# Nanobody variants against putative uridine kinase C227.14

The target is putative uridine kinase C227.14 from Schizosaccharomyces pombe.

Target sequence: MALQVDAPDVSSYDELYNRAVELLKHQQRVLIGLAGGPGSGKSTLCAILAKAWNERFGSEIVKIIPMDGFHYSLEELDRFDNPEKARALRGAEWTFDADLFYSLVRLMKKITDRELYAPSFDHAIGDPVVDDICVEPKNRILIFEGNYLLLNKPPWSDACKLYDIKAYLPVEHSVARARVAHRHLVSGLCATEEEAIERTDRNDMINLTFVEKNMVTPDIVLQQLRLKTVKTSSL

Starting nanobody (VHH), numbered sequentially along the chain: QWQLVESGGGLVQAGGSLRLSCTASGFTFRRWYMGWYRQTAGNEREWVAMITFGGKTFYADSVKGRFTISRDNAKNTVYLQMNSLKPEDTAVYYCAAVSEPSGDYWHWGQGTPVTVSS

This is the structural model for those sequences.
Amino acid sequence: MALQVDAPDVSSYDELYNRAVELLKHQQRVLIGLAGGPGSGKSTLCAILAKAWNERFGSEIVKIIPMDGFHYSLEELDRFDNPEKARALRGAEWTFDADLFYSLVRLMKKITDRELYAPSFDHAIGDPVVDDICVEPKNRILIFEGNYLLLNKPPWSDACKLYDIKAYLPVEHSVARARVAHRHLVSGLCATEEEAIERTDRNDMINLTFVEKNMVTPDIVLQQLRLKTVKTSSL
Amino acid sequence: QWQLVESGGGLVQAGGSLRLSCTASGFTFRRWYMGWYRQTAGNEREWVAMITFGGKTFYADSVKGRFTISRDNAKNTVYLQMNSLKPEDTAVYYCAAVSEPSGDYWHWGQGTPVTVSS
């Protein structure tokens, strides 16, 4: 082995796992609401956790349900009072169908003995795809992940009463800003670095601040995964 | 406000068919699972059928193979085709936007009565 692994502080990931497993002793399904603002790396972290937990259980016990499938479609945004503003500020809290999200969280909490379906978001189309994510009875741990899952505003705050565990992934603003601007450039949303930074500041960073100022208290604050030399077995 | 109007009920002989309709307004219809429920005198409402955003369907065991739920999002309408009707299907039928399959909804219409005679 070429390098010693500095043990990152993963006690919060272990805490999340242990609480979820303990709850599985008493209930068929455990709902985790995992929030983080734009650029926090929540989607990457969720994918890493789901893979690791599914391997430990030997089955697909974890299913991830991203909040991005609950965007209003572009067609729906065109029906807003100011469609140009709605499209330009897509990603802001009010550009998501929060009532639909809450309805689905209620359904997923209550119905555990048959498949249910959630929408996904197709980045190539730039729009939601209905019924694209299948949740089966074997998916006993559902991780909902997105910007606004812990927002202290109805109906997001009503959904918080249904999560068994509320988890938050904080991010330093300079890190978030760099990550989001890079994504805008690589995805082709912006043609130049200057344009990507300006777009990030006027939209994504505002949304990050909004989340930070308006969230309910999480049960667990998750540590960012810091890369020195990372081994997959540490997760 | 949310408004749900059921229609298409009536009196039918056992073995017959009926098609119920439910027209919705005041909410974003296509963003909700829709369902049919029924209630007999002295009993709680029971779930009959459910349809997802994209048209996948689920049925109570008592109606599988006989009833078909469908939706037309352009018309904000959900349908229940009821075939091979039995006297036990006699009830008032309601539609709802599904948030819980147990029929615990805030927005019920007046319903449409169905009577199946032997």
């Amino acid at each position: 082995m070429a390098l010693q692994v500095d043990a990152p502080d993963v006690s919060s990931y272990d805490e999340l796992y242990n609480r979820a497993v303990e709850l599985l002793k008493h209930q068929q399904r455990v709902l985790i609401g995992l929030a983080g603002g734009p650029g926090s790396g929540k989607s990457t972290l969720c994918a890493i956790l789901a893979k690791a937990w599914n391997e430990r259980f030997g089955s697909e016990i974890v299913k991830i349900i991203p909040m991005d499938g609950f965007h209003y479609s572009l067609e729906e945004l065109d029906r807003f009072d100011n469609p140009e503003k709605a499209r330009a500020l897509r990603g802001a809290e009010w550009t998501f169908d929060a009532d639909l999200f809450y309805s689905l969280v209620r359904l997923m909490k209550k119905i555990t003995d048959r498949e249910l379906y959630a929408p996904s978001f197709d980045h190539a189309i730039g729009d939601p795809v209905v019924d694209d994510i299948c949740v089966e009875p074997k998916n006993r741990i559902l991780i909902f992940e997105g910007n606004y899952l812990l927002l202290n505003k109805p109906p997001w705050s009503d959904a918080c009463k249904l999560y068994d565990i509320k988890a938050y992934l904080p991010v330093e603003h300079s890190v978030a800003r760099a990550r989001v601007a890079h994504r805008h450039l690589v995805s082709g949303l912006c043609a130049t670095e200057e344009e990507a930074i300006e777009r990030t500041d006027r939209n994504d960073m505002i949304n990050l601040t909004f989340v930070e100022k308006n969230m309910v208290t999480p049960d667990i604050v998750l540590q960012q995964l810091r890369l020195k030399t990372v081994k997959t077995s540490s997760l | 406000q949310w408004q749900l109007v059921e229609s298409g009920g009536g009196l039918v002989q056992a073995g017959g068919s009926l098609r119920l309709s439910c027209t919705a307004s005041g909410f974003t219809f296509r963003r909700w699972y829709m369902g049919w429920y029924r209630q007999t005198a002295g009993n709680e409402r029971e779930w009959v059928a459910m349809i997802t955003f994209g048209g996948k369907t689920f049925y109570a065991d008592s109606v599988k193979g006989r009833f078909t739920i469908s939706r037309d999002n352009a018309k904000n309408t959900v349908y229940l085709q009821m075939n091979s009707l039995k006297p036990e299907d006699t009830a008032v039928y309601y539609c709802a936007a599904v948030s819980e399959p147990s029929g615990d909804y805030w927005h019920w219409g007046q319903g449409t009565p169905v009577t199946v005679s032997s």

All structures and outcomes described here come from prediction, and none has been measured.

## Phe58→Lys

Swapping binder Phe58 in CDR2 for lysine ranks lower than the starting design, which is retained. The phenylalanine rests against target Arg114, Glu115 and Tyr117, whereas the lysine variant cannot be placed reliably. Trading a nonpolar ring for a positive charge near target Arg114 may be responsible.

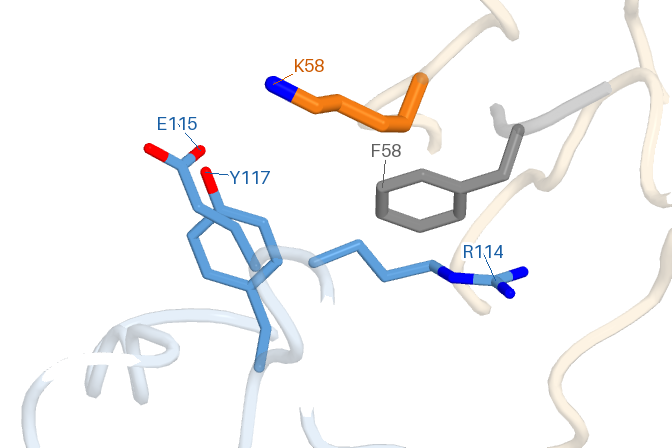
Phe58→Lys with target Arg114, Glu115 and Tyr117, showing the old side chain in gray, the new in orange and the target residues in blue. Here and below, any dashes link polar atoms that lie close in one sampled model; the description keeps to bonds found in a majority of the models.

## Ser99→Gln

Ser99→Gln, in CDR3, is a predicted loss and is not kept. The serine only grazes target Ser103, Arg106 and Leu107, and with glutamine the binding geometry becomes uncertain. A longer, flexible side chain may fit poorly against this target helix.

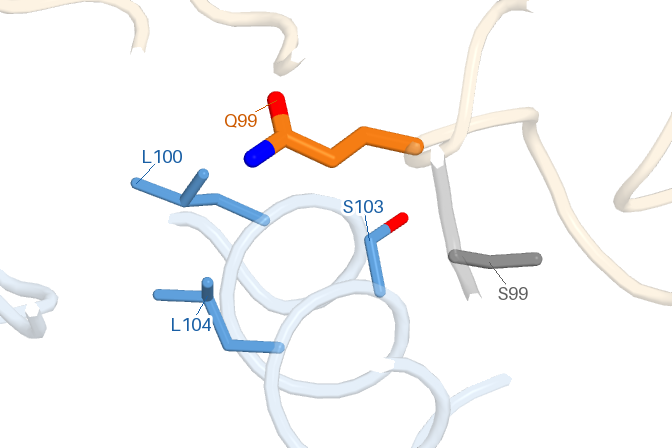
Ser99→Gln with target Leu100, Ser103 and Leu104, the old binder superposed on the new pose.

## Phe58→Ile

The Phe58→Ile variant scores above the start and becomes the best design so far. Isoleucine keeps the contacts with target Glu115 and Tyr117 but gives up target Arg114, which binder Met50 now meets. Binder Lys56 gains contact with target Asp131, and the binder's Ser99 backbone hydrogen-bonds to target Arg106, while binder Phe53 leaves target Pro119. A compact hydrophobic group appears sufficient at position 58.

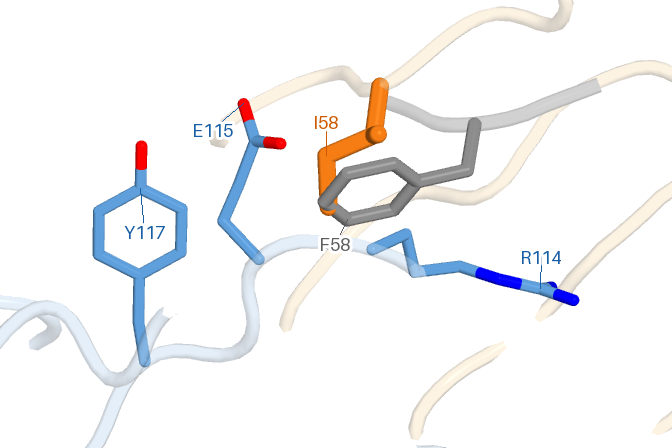
Phe58→Ile beside target Arg114, Glu115 and Tyr117.

## Tyr33→Phe

Tyr33→Phe, in CDR1, is computed to be strongly unfavorable, so tyrosine stays. It lies against target Leu104, Leu107 and Leu116 and hydrogen-bonds to the backbone of target Tyr117. Phenylalanine lacks only the hydroxyl, yet yields no dependable complex, suggesting that this bond anchors the ring among the leucines.

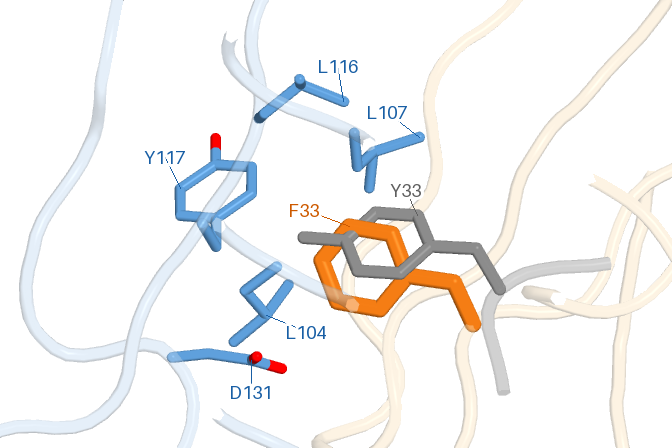
Tyr33→Phe among target Leu104, Leu107, Leu116, Tyr117 and Asp131.

## Trp32→Gln

With Trp32→Gln in CDR1, the variant ranks about level with the best design so far and is not adopted. Tryptophan leans on target Ser103, while glutamine finds no lasting partner. Contacts redistribute: binder Met50 trades target Arg114 for Leu107, binder Tyr33 loses target Leu116, and binder Val98 and Pro101 reach target Ser103 and Pro155, respectively. The large indole ring seems dispensable.

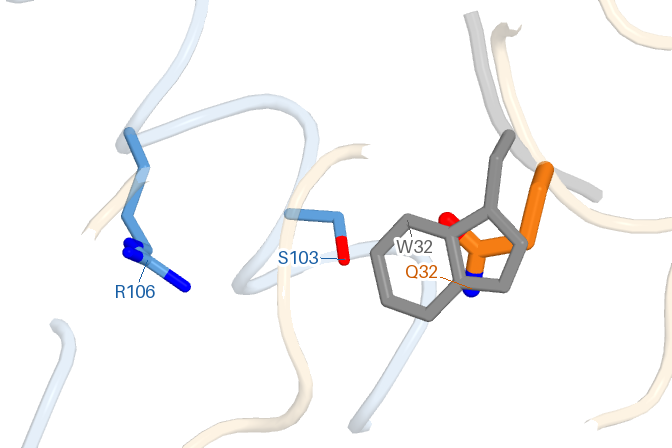
Trp32→Gln near target Ser103 and Arg106.

## Trp32→Tyr

Trp32→Tyr is a predicted gain and is carried forward alongside Ile58. Tyrosine only brushes target Ser103, where tryptophan makes fuller contact, so local packing does not explain the result. Binder Arg31 gains a salt bridge to target Asp99, while binder Tyr33 loses target Leu104. The benefit may be indirect, with the smaller ring letting the neighboring arginine settle better.

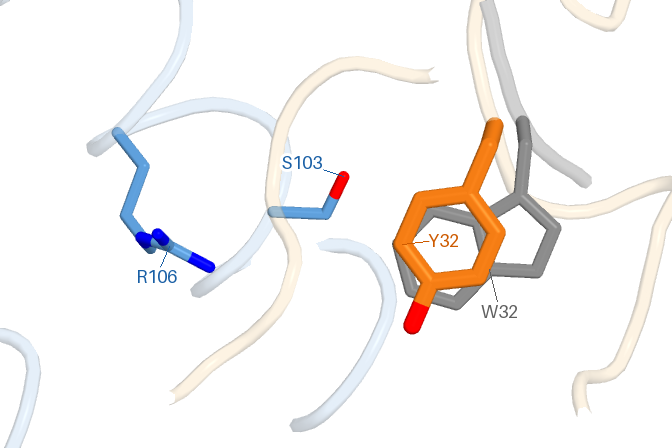
Trp32→Tyr near target Ser103 and Arg106.

## Met50→Leu and Lys56→Val

Together, the CDR2 swaps Met50→Leu and Lys56→Val score below the best design so far, and both are dropped. Methionine sits against target Arg114, whereas leucine scarcely reaches target Arg114 and Leu116. Valine preserves lysine's contacts with target Tyr117 and Asp131 but removes a positive charge near that aspartate. Either change could outweigh the new hydrogen bonds from binder Tyr32 to target Arg106 and from binder Ser99 to the target's Leu107 backbone.

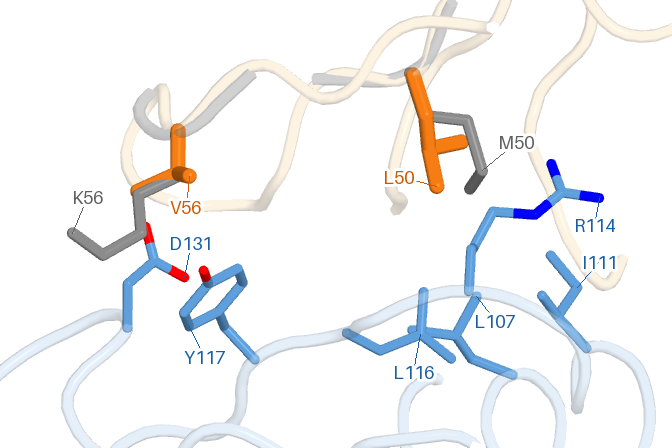
Met50→Leu and Lys56→Val with target Leu107, Ile111, Arg114, Leu116, Tyr117 and Asp131.

## Arg31→Tyr and Met50→Ser

Combining Arg31→Tyr with Met50→Ser gives a large predicted loss, and neither is kept. Binder Arg31, in CDR1, forms salt bridges with target Asp97 and Asp99 and lies along target Leu100, while binder Met50 meets target Arg114. The variant has no well-defined bound arrangement. Lost charge pairing and lost bulk are both plausible causes that this variant cannot separate.

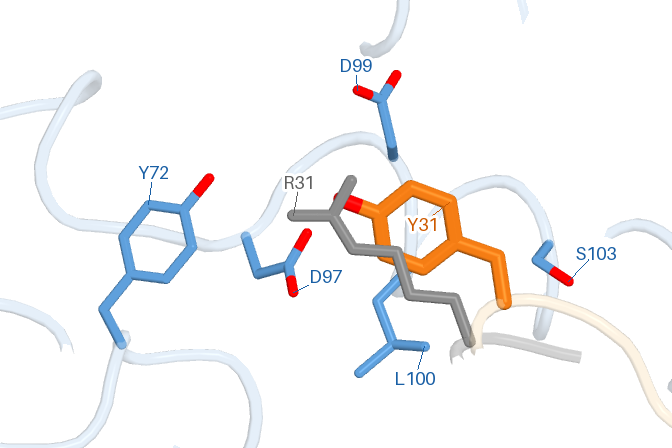
Arg31→Tyr with target Tyr72, Asp97, Asp99, Leu100 and Ser103.

## Ile58→Lys and Trp106→Ile

The variant bearing Ile58→Lys and Trp106→Ile ranks far lower and is set aside. Before the swaps, binder Ile58 contacts target Glu115 and Tyr117, and binder Trp106 in CDR3 contacts target Ile111. Afterward, the complex is too uncertain to interpret. The outcome agrees with the earlier lysine at position 58, although removing the tryptophan may also matter.

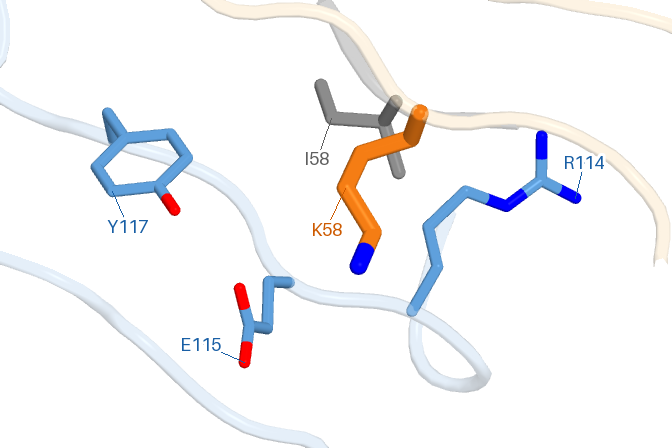
Ile58→Lys beside target Arg114, Glu115 and Tyr117.

## Met50→Phe and Ser99→Pro

The variant bearing Met50→Phe and Ser99→Pro ranks far higher and becomes the best design so far. Phenylalanine keeps methionine's contact with target Arg114 and extends to target Ile111 and Leu116, apparently covering this largely nonpolar patch more fully. Proline gives up serine's hydrogen bonds to target Ser103 and Arg106 but fits against both residues and target Leu107, and its ring may stiffen CDR3. A backbone hydrogen bond to target Asp131 also passes from binder Gly54 to Lys56. The predicted gain belongs to the pair, since neither swap is tested alone.

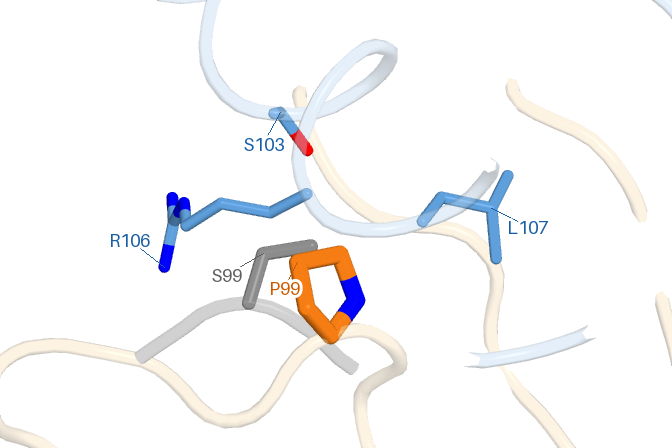
Ser99→Pro with target Ser103, Arg106 and Leu107.

## Pro99→Lys

Pro99→Lys is computed to be highly unfavorable, and proline is retained. Its packing against target Ser103, Arg106 and Leu107 gives way to a backbone hydrogen bond to target Arg106, and the nanobody shifts. Binder Arg30 loses its salt bridge to target Asp97, and binder Arg31 exchanges target Asp99 for Glu76. As with glutamine, a long side chain seems ill suited here, and a positive charge near target Arg106 may add to the cost.

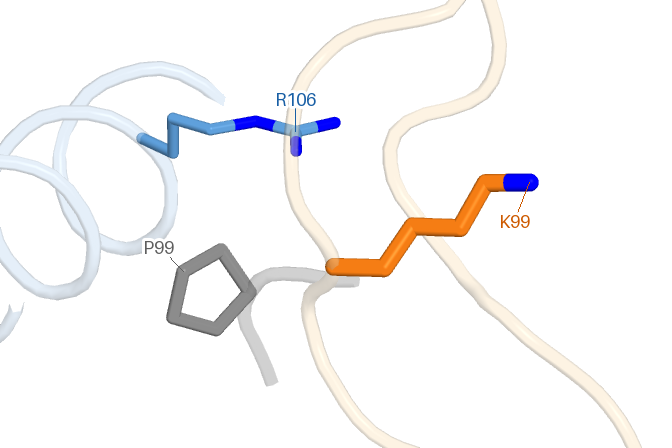
Pro99→Lys with target Arg106, the old binder superposed on the new pose.

## Phe53→Met

A large predicted loss follows Phe53→Met in CDR2, leaving the best design so far unchanged. Both side chains contact target Leu100 and Leu104, so the immediate partners do not explain it. Elsewhere, binder Arg30 loses its salt bridge to target Asp97, and binder Arg31 loses target Asp99 and Leu100, although binder Gly54 and Trp106 gain contacts. The rigid ring may help hold CDR1 against the target's acidic patch.

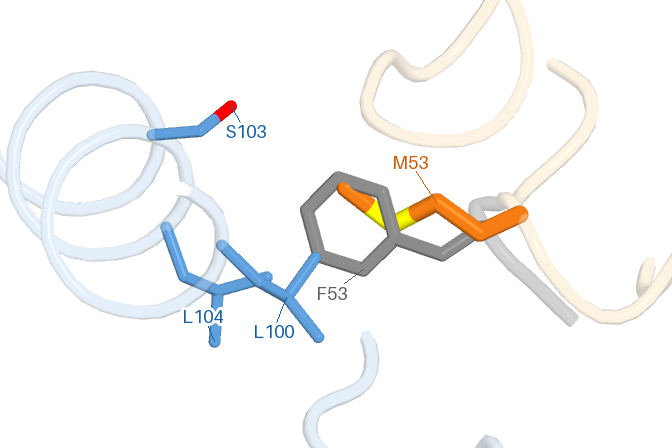
Phe53→Met with target Leu100, Ser103 and Leu104.

## Tyr32→Glu and Ile58→Asn

Paired, Tyr32→Glu and Ile58→Asn score far below the best design so far and are discarded. Binder Tyr32 by now hydrogen-bonds to target Arg106, but glutamate makes no persistent contact despite its complementary charge. Asparagine replaces isoleucine's packing against target Glu115 and Tyr117 with a hydrogen bond to the target's Glu115 backbone. The nanobody moves, and its Arg31 leaves target Asp99 and Ser103 while gaining Glu76. Either swap could be responsible.

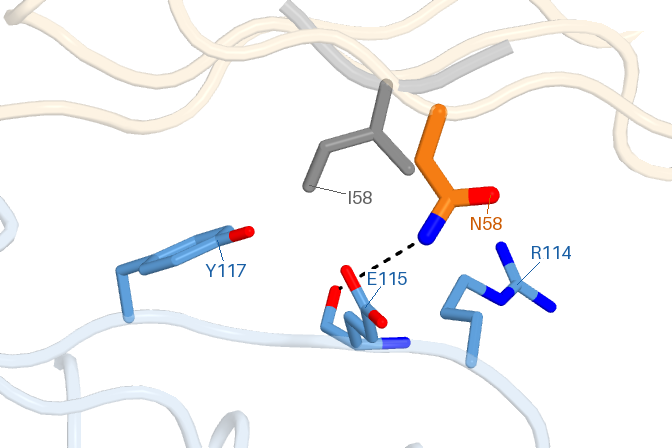
Ile58→Asn beside target Arg114, Glu115 and Tyr117.

## Arg31→Met and Phe50→Thr

Arg31→Met with Phe50→Thr ranks much lower and is not carried forward. Methionine preserves arginine's packing against target Asp99 and Leu100 and its backbone hydrogen bond to target Ser103, but cannot form the salt bridges. Threonine hardly reaches target Arg114 and loses target Ile111 and Leu116. In the binder framework, Trp47 also loses target Arg114, although Tyr37 gains a hydrogen bond to it. Both the missing charge and the missing ring may contribute.

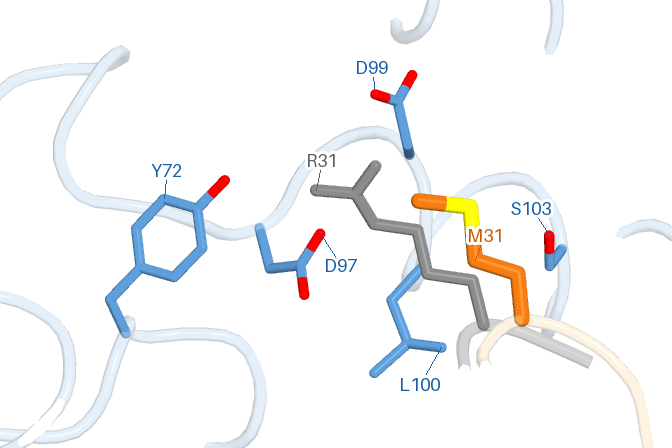
Arg31→Met with target Tyr72, Asp97, Asp99, Leu100 and Ser103.

## Final design: Trp32→Tyr, Met50→Phe, Phe58→Ile and Ser99→Pro

The best design overall carries these four swaps, ranks far higher than the start and has a confidently predicted interface.

Final sequence: QWQLVESGGGLVQAGGSLRLSCTASGFTFRRYYMGWYRQTAGNEREWVAFITFGGKTIYADSVKGRFTISRDNAKNTVYLQMNSLKPEDTAVYYCAAVPEPSGDYWHWGQGTPVTVSS

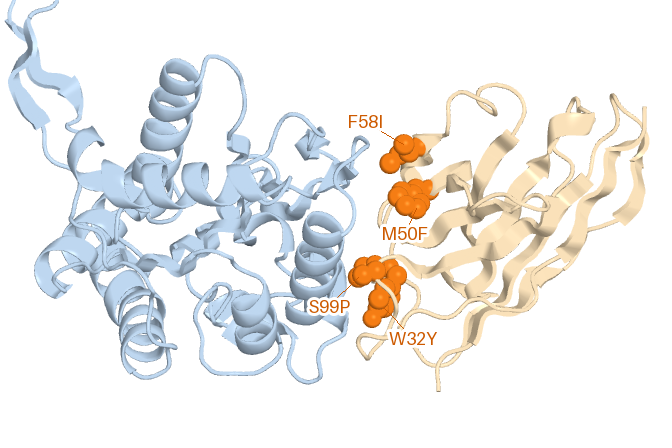
The final complex, with the target in pale blue, the binder in pale orange and side chains that differ from the start as orange spheres.

## What the target wants from a binder

The predictions favor an aromatic core on the target's nonpolar surface: binder Phe53 on target Leu100 and Leu104, and binder Tyr33 on target Leu107 and Leu116, with its hydroxyl bonded to the target's Tyr117 backbone. They also favor, as a pair, binder Phe50 against target Ile111, Arg114 and Leu116 and binder Pro99 against the target helix bearing Ser103, Arg106 and Leu107.

Around this core, the preferred binder has a compact hydrophobic Ile58 beside target Tyr117, and Tyr32 near target Arg106. Its Arg30 and Arg31 pair with the acidic patch of target Asp97 and Asp99, while its Thr52 and Lys56 backbone hydrogen-bond to target Asp131.

In the binder, the predictions disfavor removing the Tyr33 hydroxyl, replacing Phe53 with methionine, and placing lysine at position 58 or long polar side chains at position 99. Losing the Arg31 charge or shrinking residue 50 also looks costly, though that evidence comes only from combined swaps.